# Fitting a minibinder to bacterial single-stranded DNA-binding protein

A phenylalanine followed by three leucines along a β-strand marks our site on bacterial single-stranded DNA-binding protein, which coats exposed DNA strands during replication and repair. Every structure and outcome here is computed, not measured.

Target sequence: MNAMKNRVQLIGNLGKDPEVRAIDNGNKMARMSIATSETYQNNKGEKVTDTQWHTVVAWGKTAELVEKLLTKGSEVALEGKLVNRSYTDKDGQKKFITEVVAQEFLLLTKKTA

Starting minibinder, 63 residues: SYMAVARRTAAHVERYFAGRGGRVLSIVRRHRDDDYAVFAITMRIDGRRRTFYLFIPNRNHHR

Predicted structure:
């Protein structure tokens, strides 16, 4: 079980407050949308920013900490793993999603009103 | 180990702040229980000290 085989590092900002739900046995799940940005110069010397959005989920105690500590605009450095999952919807259609499951995080800044 | 994760994360954040003179000054465990650990990572950034808190859940108890 070597974390090196599936390791994701993201440093970015939450686009909205975490979405937190209670699940079986009193455990919690938190879903986050995290923006990562890369800036480069185009051919005219103008700075251009490319932003990617990542769905990040947390479970259990990690979800509790996310709920307590992170809000819209929070800047976070996190590590986790990619998880590909499927489910069958109510119409019988198989759907596929890719998420980062957060394992550890560090709060860099809190940008709330 | 928790300290190994803390050192790796501190190194990543140090590189993130490299353009602002980022330098890790200390890594101190503030809390540990069966569920998670908390580390205080103190850095110099833009000539000032900043302390960040790292939260590491215990993955061995999630099986």
């Amino acid at each position: 079980m070597n974390a090196m085989k599936n390791r994701v590092q993201l440093i970015g900002n939450l686009g909205k407050d975490p979405e937190v739900r209670a699940i079986d046995n009193g455990n919690k799940m938190a879903r986050m949308s995290i923006a990562t940005s890369e800036t480069y110069q185009n051919n005219k010397g103008e700075k251009v920013t490319d932003t990617q959005w990542h769905t990040v989920v947390a479970w259990g105690k990690t979800a509790e900490l996310v709920e307590k500590l992170l809000t819209k605009g929070s800047e976070v450095a996190l590590e986790g793993k990619l998880v590909n999952r499927s489910y069958t919807d109510k119409d019988g259609q198989k759907k596929f999603i890719t998420e980062v499951v957060a394992q550890e995080f560090l709060l860099l800044t809190k940008k709330t009103a | 180990s928790y300290m190994a994760v803390a050192r790796r994360t501190a190194a990543h954040v140090e590189r993130y702040f490299a353009g602002r003179g980022g330098r890790v000054l200390s890594i101190v465990r503030r809390h540990r229980d069966d569920d998670y650990a908390v580390f205080a990572i103190t850095m110099r950034i833009d000539g000032r000290r900043r302390t960040f808190y790292l939260f590491i859940p215990n993955r061995n108890h999630h099986r």

In the starting model, the binder's first helix lies across the target's strands, while its third strand runs beside target Phe105 and Leu106. Each variant is made from the best design so far and compared with it.

## H12Y, Y16R, R50G and P57Q

Would H12Y, Y16R, R50G and P57Q together be a step backward?

Result: Yes, predicted binding worsens. Beforehand, the binder's His12 hydrogen-bonds to target Gln9 and Glu79, its Tyr16 to target Glu75, and its Arg50 to the backbone of target Leu108. Its Pro57 rests on target Thr62, Gln103 and Glu104. The variant cannot be placed reliably, and no single mutation can be blamed. We keep the starting design.

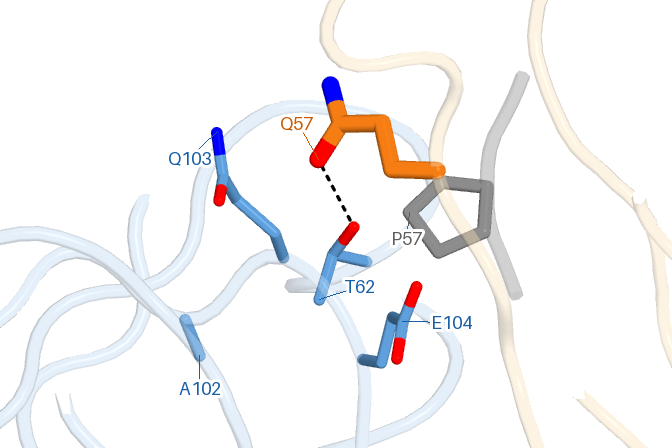
P57Q is shown with the old side chain gray, the new one orange, and target Thr62, Ala102, Gln103 and Glu104 blue. Here and below, any dashes link polar atoms that lie close in one sampled model; the text goes by what most predictions agree on, which may be fewer bonds.

## V13L

What is your estimate: does V13L improve, impair or maintain binding?

Result: It is predicted to impair binding. Val13, on the binder's helix, only grazes target Ala77, Leu106 and Leu108, and with leucine the binding position becomes uncertain. Such light contacts do not explain the loss. Valine stays.

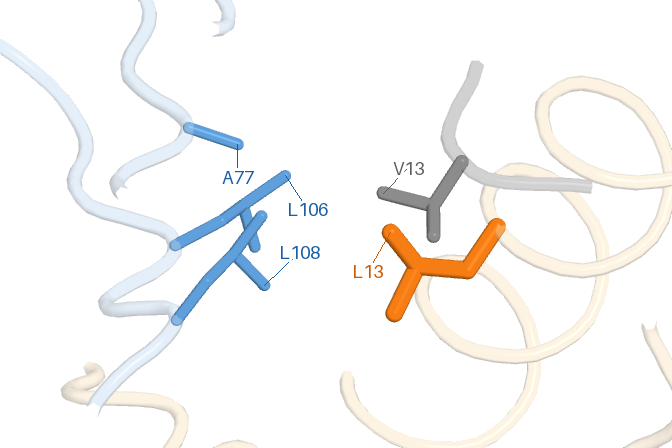
V13L is shown beside target Ala77, Leu106 and Leu108.

## Y16H, R50D, F52I and F55L

If Y16H, R50D, F52I and F55L were the only differences, would binding remain the same?

Result: No, it is expected to decrease. The binder's Tyr16 and Phe52 normally cover target Leu108, and its Phe55 meets target Leu65, Leu69 and Phe105. Shrinking three aromatic residues may cost nonpolar contact, but a charge is also reversed and no dependable complex emerges. We discard the set.

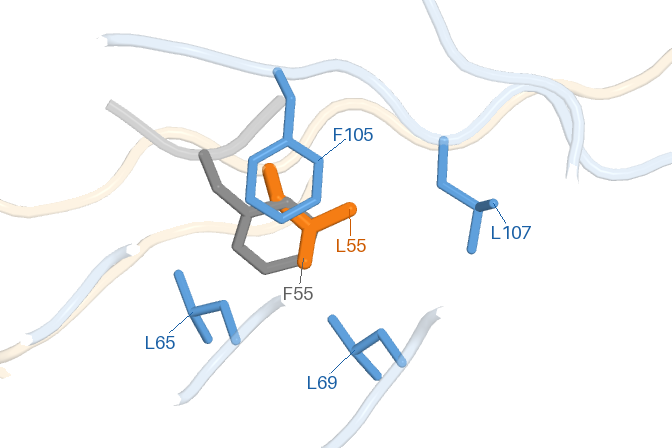
F55L is shown among target Leu65, Leu69, Phe105 and Leu107.

## N58D

Would N58D hurt the binder's grip?

Result: No, predicted binding holds about steady. Neither asparagine nor aspartate keeps contact with the target from this loop. Elsewhere, binder Arg50 loses its hydrogen bond and binder Pro57 leaves target Glu104, suggesting that neither contact is essential. N58D is not adopted.

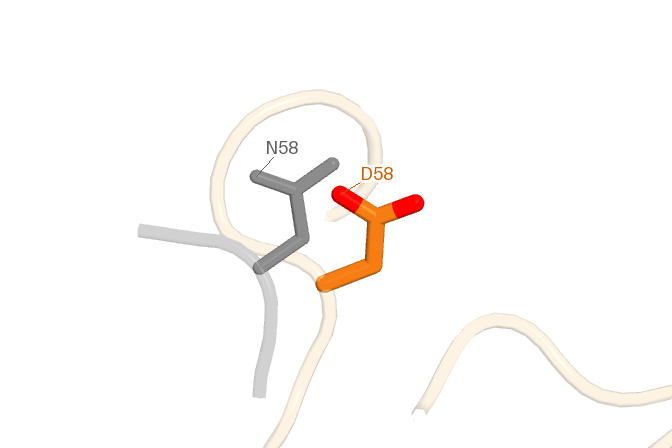
N58D is shown with no target residue near enough to draw.

## Y36F, I41K, R50I and R59S

Can you tell me whether Y36F, I41K, R50I and R59S make a weaker binder?

Result: Yes, weaker by prediction, with no trustworthy placement. Originally the binder's Tyr36 touches target Lys61 and Leu65, its Ile41 target Leu106, its Arg50 target Leu108, and its Arg59 target Gln103. A charged lysine against nonpolar Leu106 could be costly, though this variant does not isolate it. We keep none of them.

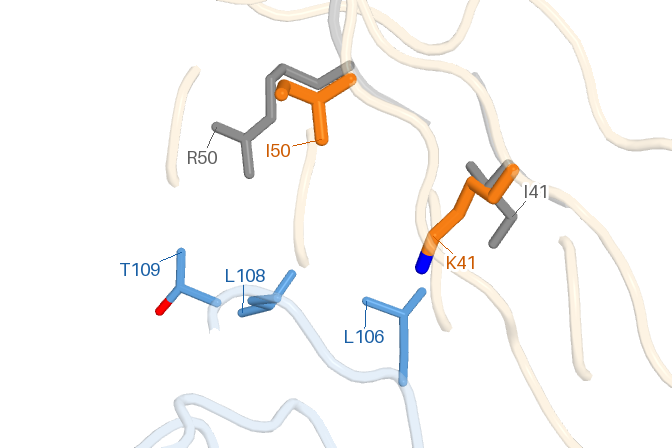
R50I and I41K, overlaid on the earlier design's pose, appear with target Leu106, Leu108 and Thr109.

## R59Q

Would R59Q set this binder back?

Result: No, the prediction is more like standing still. Arg59, in a binder loop, leans on target Gln103, whereas the shorter, neutral glutamine finds no lasting partner. That contact apparently contributes little. The starting design remains the best so far.

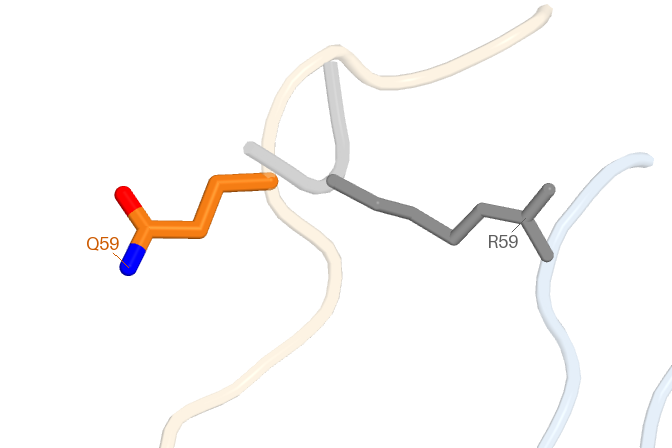
R59Q is shown with the old binder overlaid on the new pose and no target residue close enough to draw.

## Y53A, L54T, F55L and R59G

Do you expect Y53A, L54T, F55L and R59G to improve, impair or maintain binding?

Result: They impair modelled binding. Binder Tyr53, Leu54 and Phe55 lie along target Glu104 to Leu107, with a backbone hydrogen bond joining Phe55 to target Phe105. Trimming all three may undermine that pairing, while glycine could loosen the following loop. The new complex is too uncertain to tell, and we drop the variant.

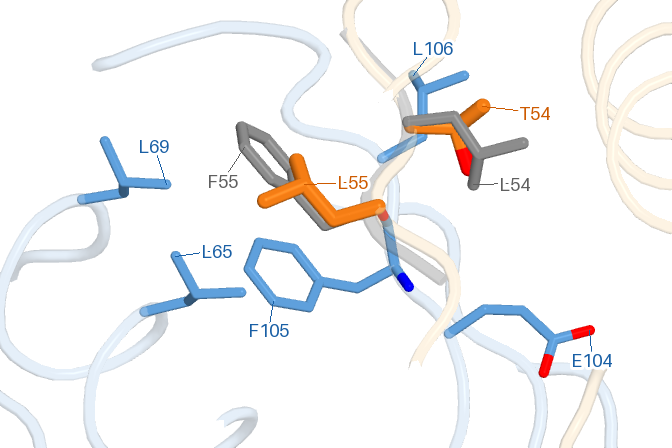
F55L and L54T, overlaid on the earlier design's pose, appear with target Leu65, Leu69, Glu104, Phe105 and Leu106.

## T9F

If T9F were the only difference, would binding remain the same?

Result: No, predicted binding increases greatly. Thr9, on the binder's helix, rests only on target Leu106. Phenylalanine keeps that contact and reaches target Ala77, Leu78, Glu79, Glu104 and Phe105, while binder Val13 settles against Leu106.

The broad ring probably fills space over these strands that threonine leaves open, shielding more surface from water. The gain comes despite losing binder Arg8's salt bridge to target Glu104 and binder Arg50's hydrogen bond to target Leu108. We carry T9F forward.

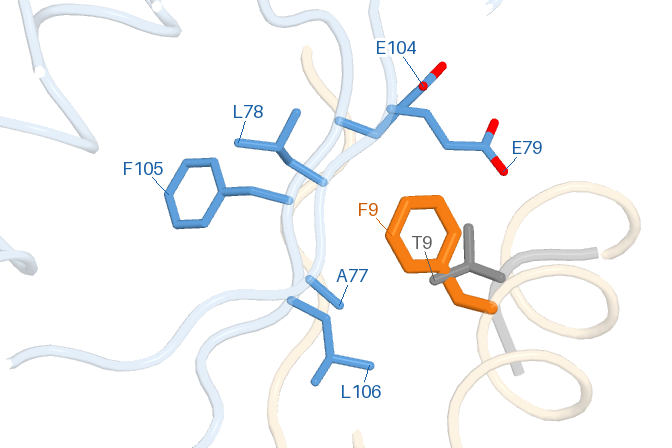
T9F is shown with target Ala77, Leu78, Glu79, Glu104, Phe105 and Leu106.

## R8K

Would R8K loosen the binder's hold?

Result: Yes, predicted binding weakens sharply. Arg8, on the binder's helix, lies against target Glu79 and forms a salt bridge with it, despite the nearby positive charge of target Arg7. Lysine scarcely reaches Glu79, and binder Val13 loses its packing on target Leu106. Charge alone seems insufficient: arginine's reach and flat guanidinium group probably matter. Arg8 stays.

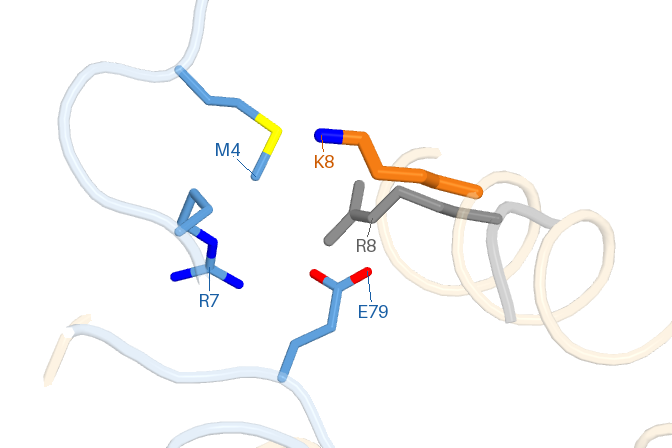
R8K is shown with target Met4, Arg7 and Glu79.

## F17I, R50H, F52M and P57N

Might you tell me whether F17I, R50H, F52M and P57N give a weaker binder?

Result: Yes, far weaker as computed, with no credible binding position. In the best design so far, binder Phe17 and Phe52 both contact target Leu108, binder Arg50 hydrogen-bonds to target Thr109, and binder Pro57 meets target Thr62. Removing both rings from Leu108 is one plausible cause. We reject the set.

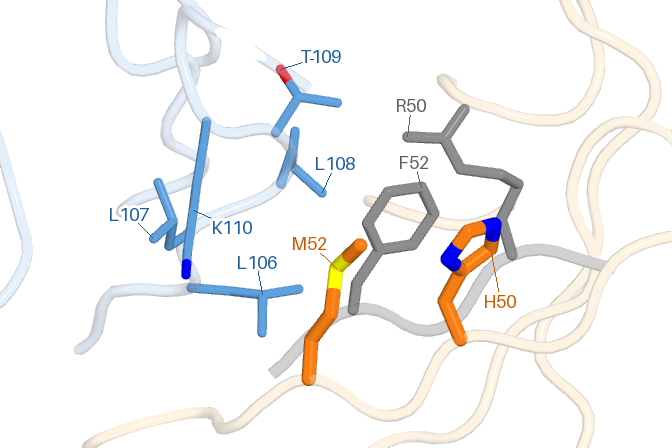
F52M and R50H are shown along target Leu106 to Lys110.

## Y36F

Would Y36F be a step backward?

Result: No, predicted binding stays about level. On the binder's second strand, either ring lies against target Lys61 and Leu65, so the hydroxyl appears dispensable. With nothing gained, we retain tyrosine.

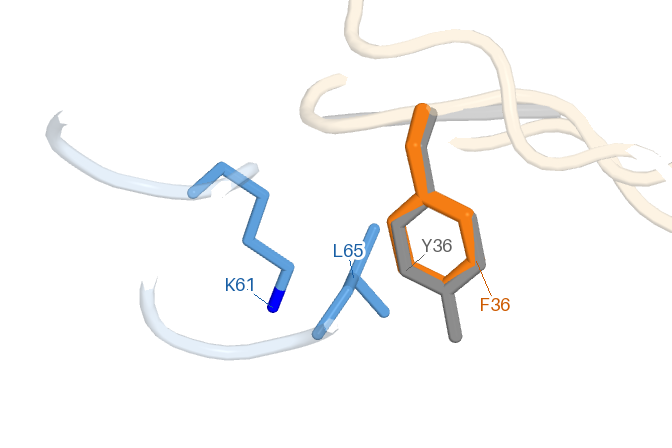
Y36F is shown beside target Lys61 and Leu65.

## F52I

What would you estimate for F52I: improved, impaired or maintained binding?

Result: Severely impaired, by prediction. Phe52, on the binder's third strand, spans target Leu106 and Leu108; with isoleucine, no convincing complex is found. Both side chains are hydrophobic, so shape probably matters, with a short, branched chain unable to cover what a flat ring does. Phe52 stays.

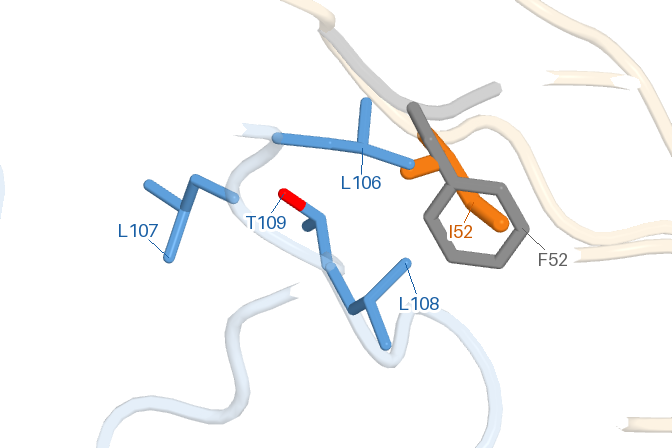
F52I is shown with target Leu106, Leu107, Leu108 and Thr109.

## F9T, H12W, D33S and P57A

With F9T, H12W, D33S and P57A as the only differences, would binding remain the same?

Result: Yes, roughly the same in the prediction. Binder Thr9 gives up the ring's packing and hydrogen-bonds to target Glu79, while binder Trp12 spreads over target Gln9, Ile11, Ala77, Leu78 and Glu79. Tryptophan may compensate by covering part of the vacated patch.

Binder Ala57 touches target Lys61 and Thr62, binder Ser33 has no steady partner, and polar links to target Glu75 and Lys61 disappear. The variant is not adopted.

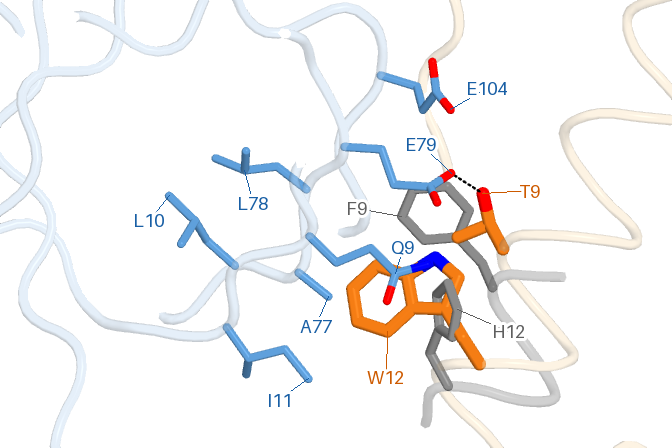
H12W and F9T are shown with target Gln9, Ile11, Ala77, Leu78, Glu79 and Glu104.

## F9T, V13L, R32E and F55Y

Would F9T, V13L, R32E and F55Y hurt the binder's grip?

Result: Yes, modelled binding falls steeply. Binder Thr9 and Leu13 only brush target Leu106, binder Tyr55 preserves phenylalanine's contacts, and binder position 32 makes no steady contact either way. Losing the Phe9 ring with nothing to replace it is a likely cause, though not isolated here. We discard the variant.

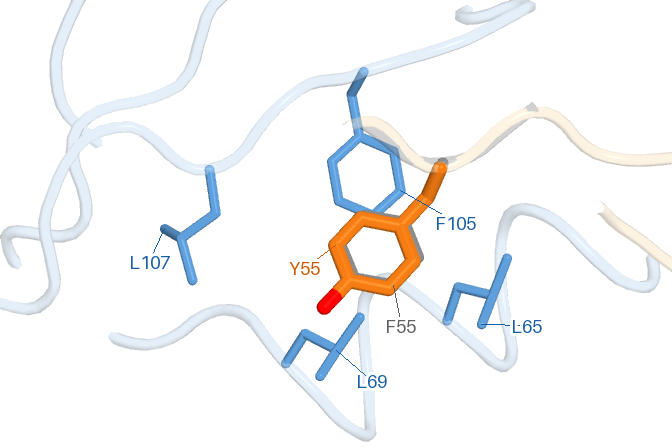
F55Y is shown with target Leu65, Leu69, Phe105 and Leu107.

## F55Y

Can you say whether F55Y alone makes a weaker binder?

Result: Not weaker; it is predicted to be stronger. Binder Tyr55 still nestles against target Leu65, Leu69 and Phe105 and keeps the backbone hydrogen bond to Phe105. These unchanged contacts do not explain the gain. Notice, though, that a useful mutation can hide inside a losing combination. F55Y joins T9F.

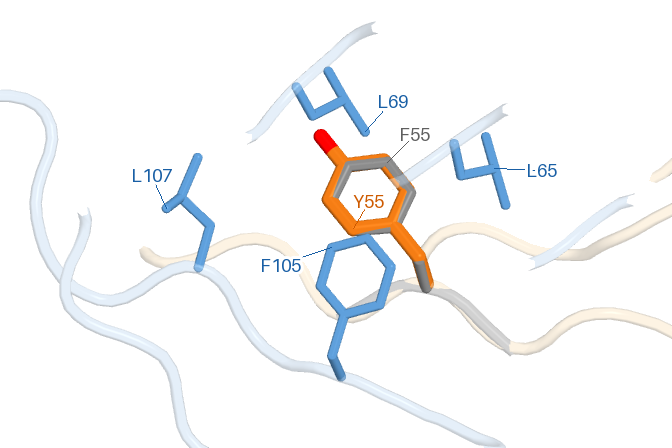
The lone F55Y mutation is shown among target Leu65, Leu69, Phe105 and Leu107.

## V13L alongside Phe9 and Tyr55

Would V13L be a step backward in this background?

Result: No, predicted binding hardly moves. Either side chain on the binder's helix contacts target Leu106. The same mutation sets the starting design back, so its effect seems to depend on the rest of the interface. We keep valine.

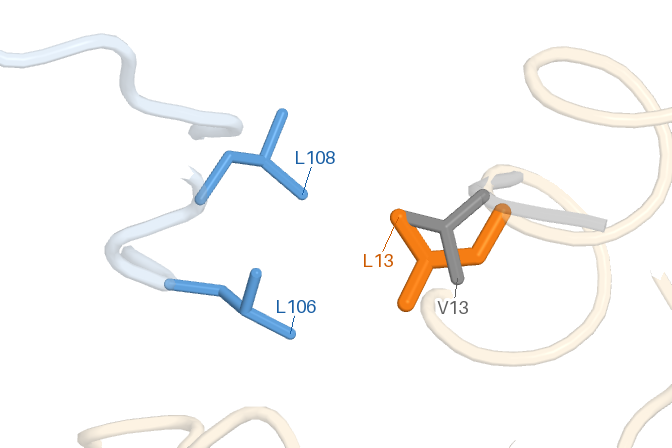
V13L is shown beside target Leu106 and Leu108.

## Y55A

Would you estimate that Y55A improves, impairs or maintains binding?

Result: It greatly impairs predicted binding, leaving the binder's placement unresolved. Binder Tyr55 bridges the target's helical Leu65 and Leu69 and its strand residue Phe105. Alanine could still offer a backbone hydrogen bond, so the missing ring is the probable cause. Tyr55 stays.

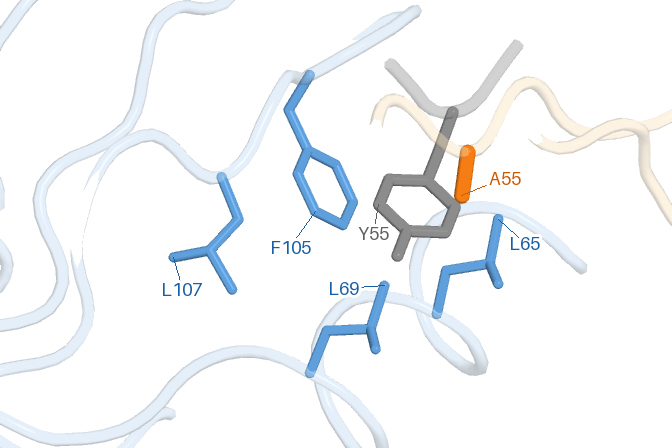
Y55A is shown with target Leu65, Leu69, Phe105 and Leu107.

## H12M, A18R, D35S and V38Q

If only H12M, A18R, D35S and V38Q were introduced, would binding remain the same?

Result: No, it is computed to increase. Binder Met12 gives up histidine's hydrogen bond to target Glu79 but lies against target Gln9, Ile11 and Glu79. Binder Ser35 touches target Lys61 as aspartate does, binder positions 18 and 38 still lack steady contacts, and binder Leu54 slips off target Phe105.

Flexible, nonpolar methionine may suit the surface around Ile11, but the credit belongs to the group. We carry all four forward.

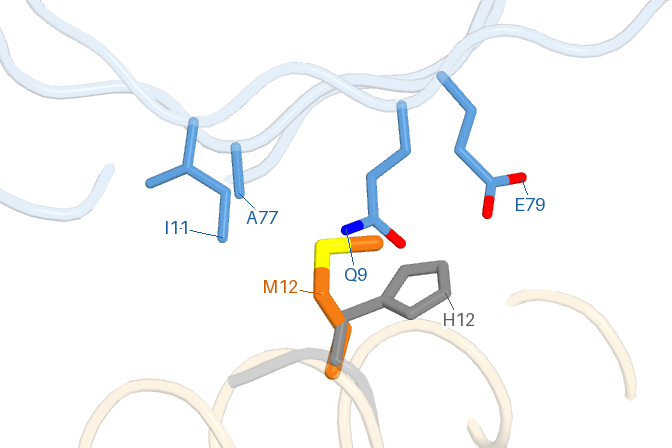
H12M is shown with target Gln9, Ile11, Ala77 and Glu79.

## L54E

Would L54E hurt the binder's hold on the target?

Result: Yes, it weakens predicted binding. From the binder's third strand, both leucine and glutamate contact target Leu106, and the variant adds a contact between binder Pro57 and target Glu104. The likely penalty is placing a carboxylate against a nonpolar side chain, partly away from water. Leu54 stays.

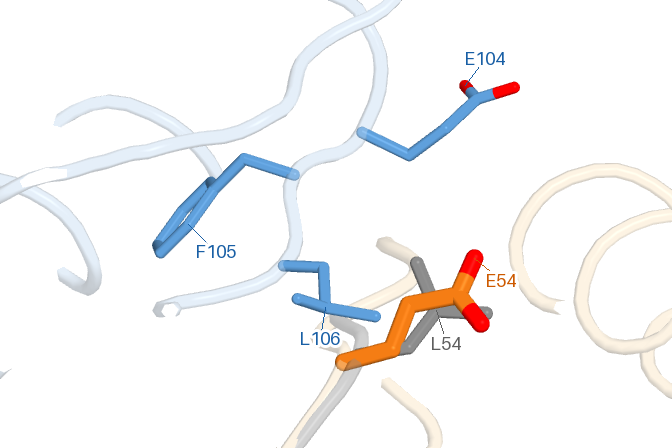
L54E is shown beside target Glu104, Phe105 and Leu106.

## The design with T9F, H12M, A18R, D35S, V38Q and F55Y

The best design overall carries these six mutations. It is predicted to bind far better than the starting design, and its interface is modelled with confidence.

Final sequence: SYMAVARRFAAMVERYFRGRGGRVLSIVRRHRDDSYAQFAITMRIDGRRRTFYLYIPNRNHHR

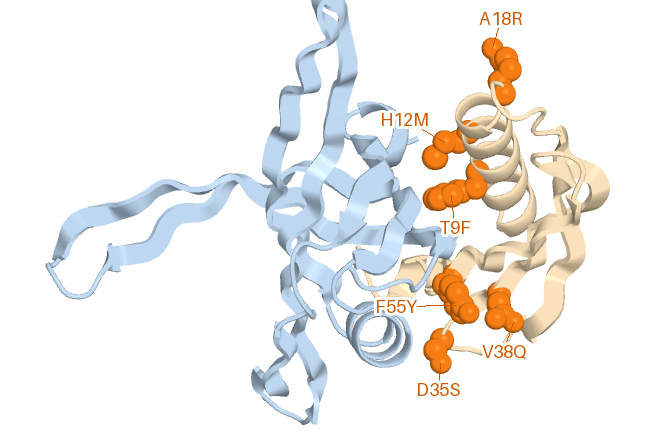
The final complex shows the target in pale blue and the binder in pale orange, with side chains that differ from the start as orange spheres.

So what does this target want from a binder? The predictions favor aromatic rings at three binder positions. Phe9 covers the target strands around Leu78 and Leu106, Phe52 spans target Leu106 and Leu108, and Tyr55 sits against target Leu65, Leu69 and Phe105. Backbone hydrogen bonds pair binder Tyr55 with target Phe105 and binder Tyr53 with target Leu107.

Around that core, they favor arginine at binder position 8 to reach target Glu79, and nonpolar leucine at binder position 54 against target Leu106. Methionine at binder position 12 belongs to a favored combination, although it is never tested alone. Binder position 36 accepts tyrosine or phenylalanine, and the binder's last loop tolerates N58D or R59Q.

The predictions argue against lysine at binder position 8, glutamate at 54, isoleucine at 52 and alanine at 55. They also discourage giving up Phe9 unless another large side chain covers part of its patch.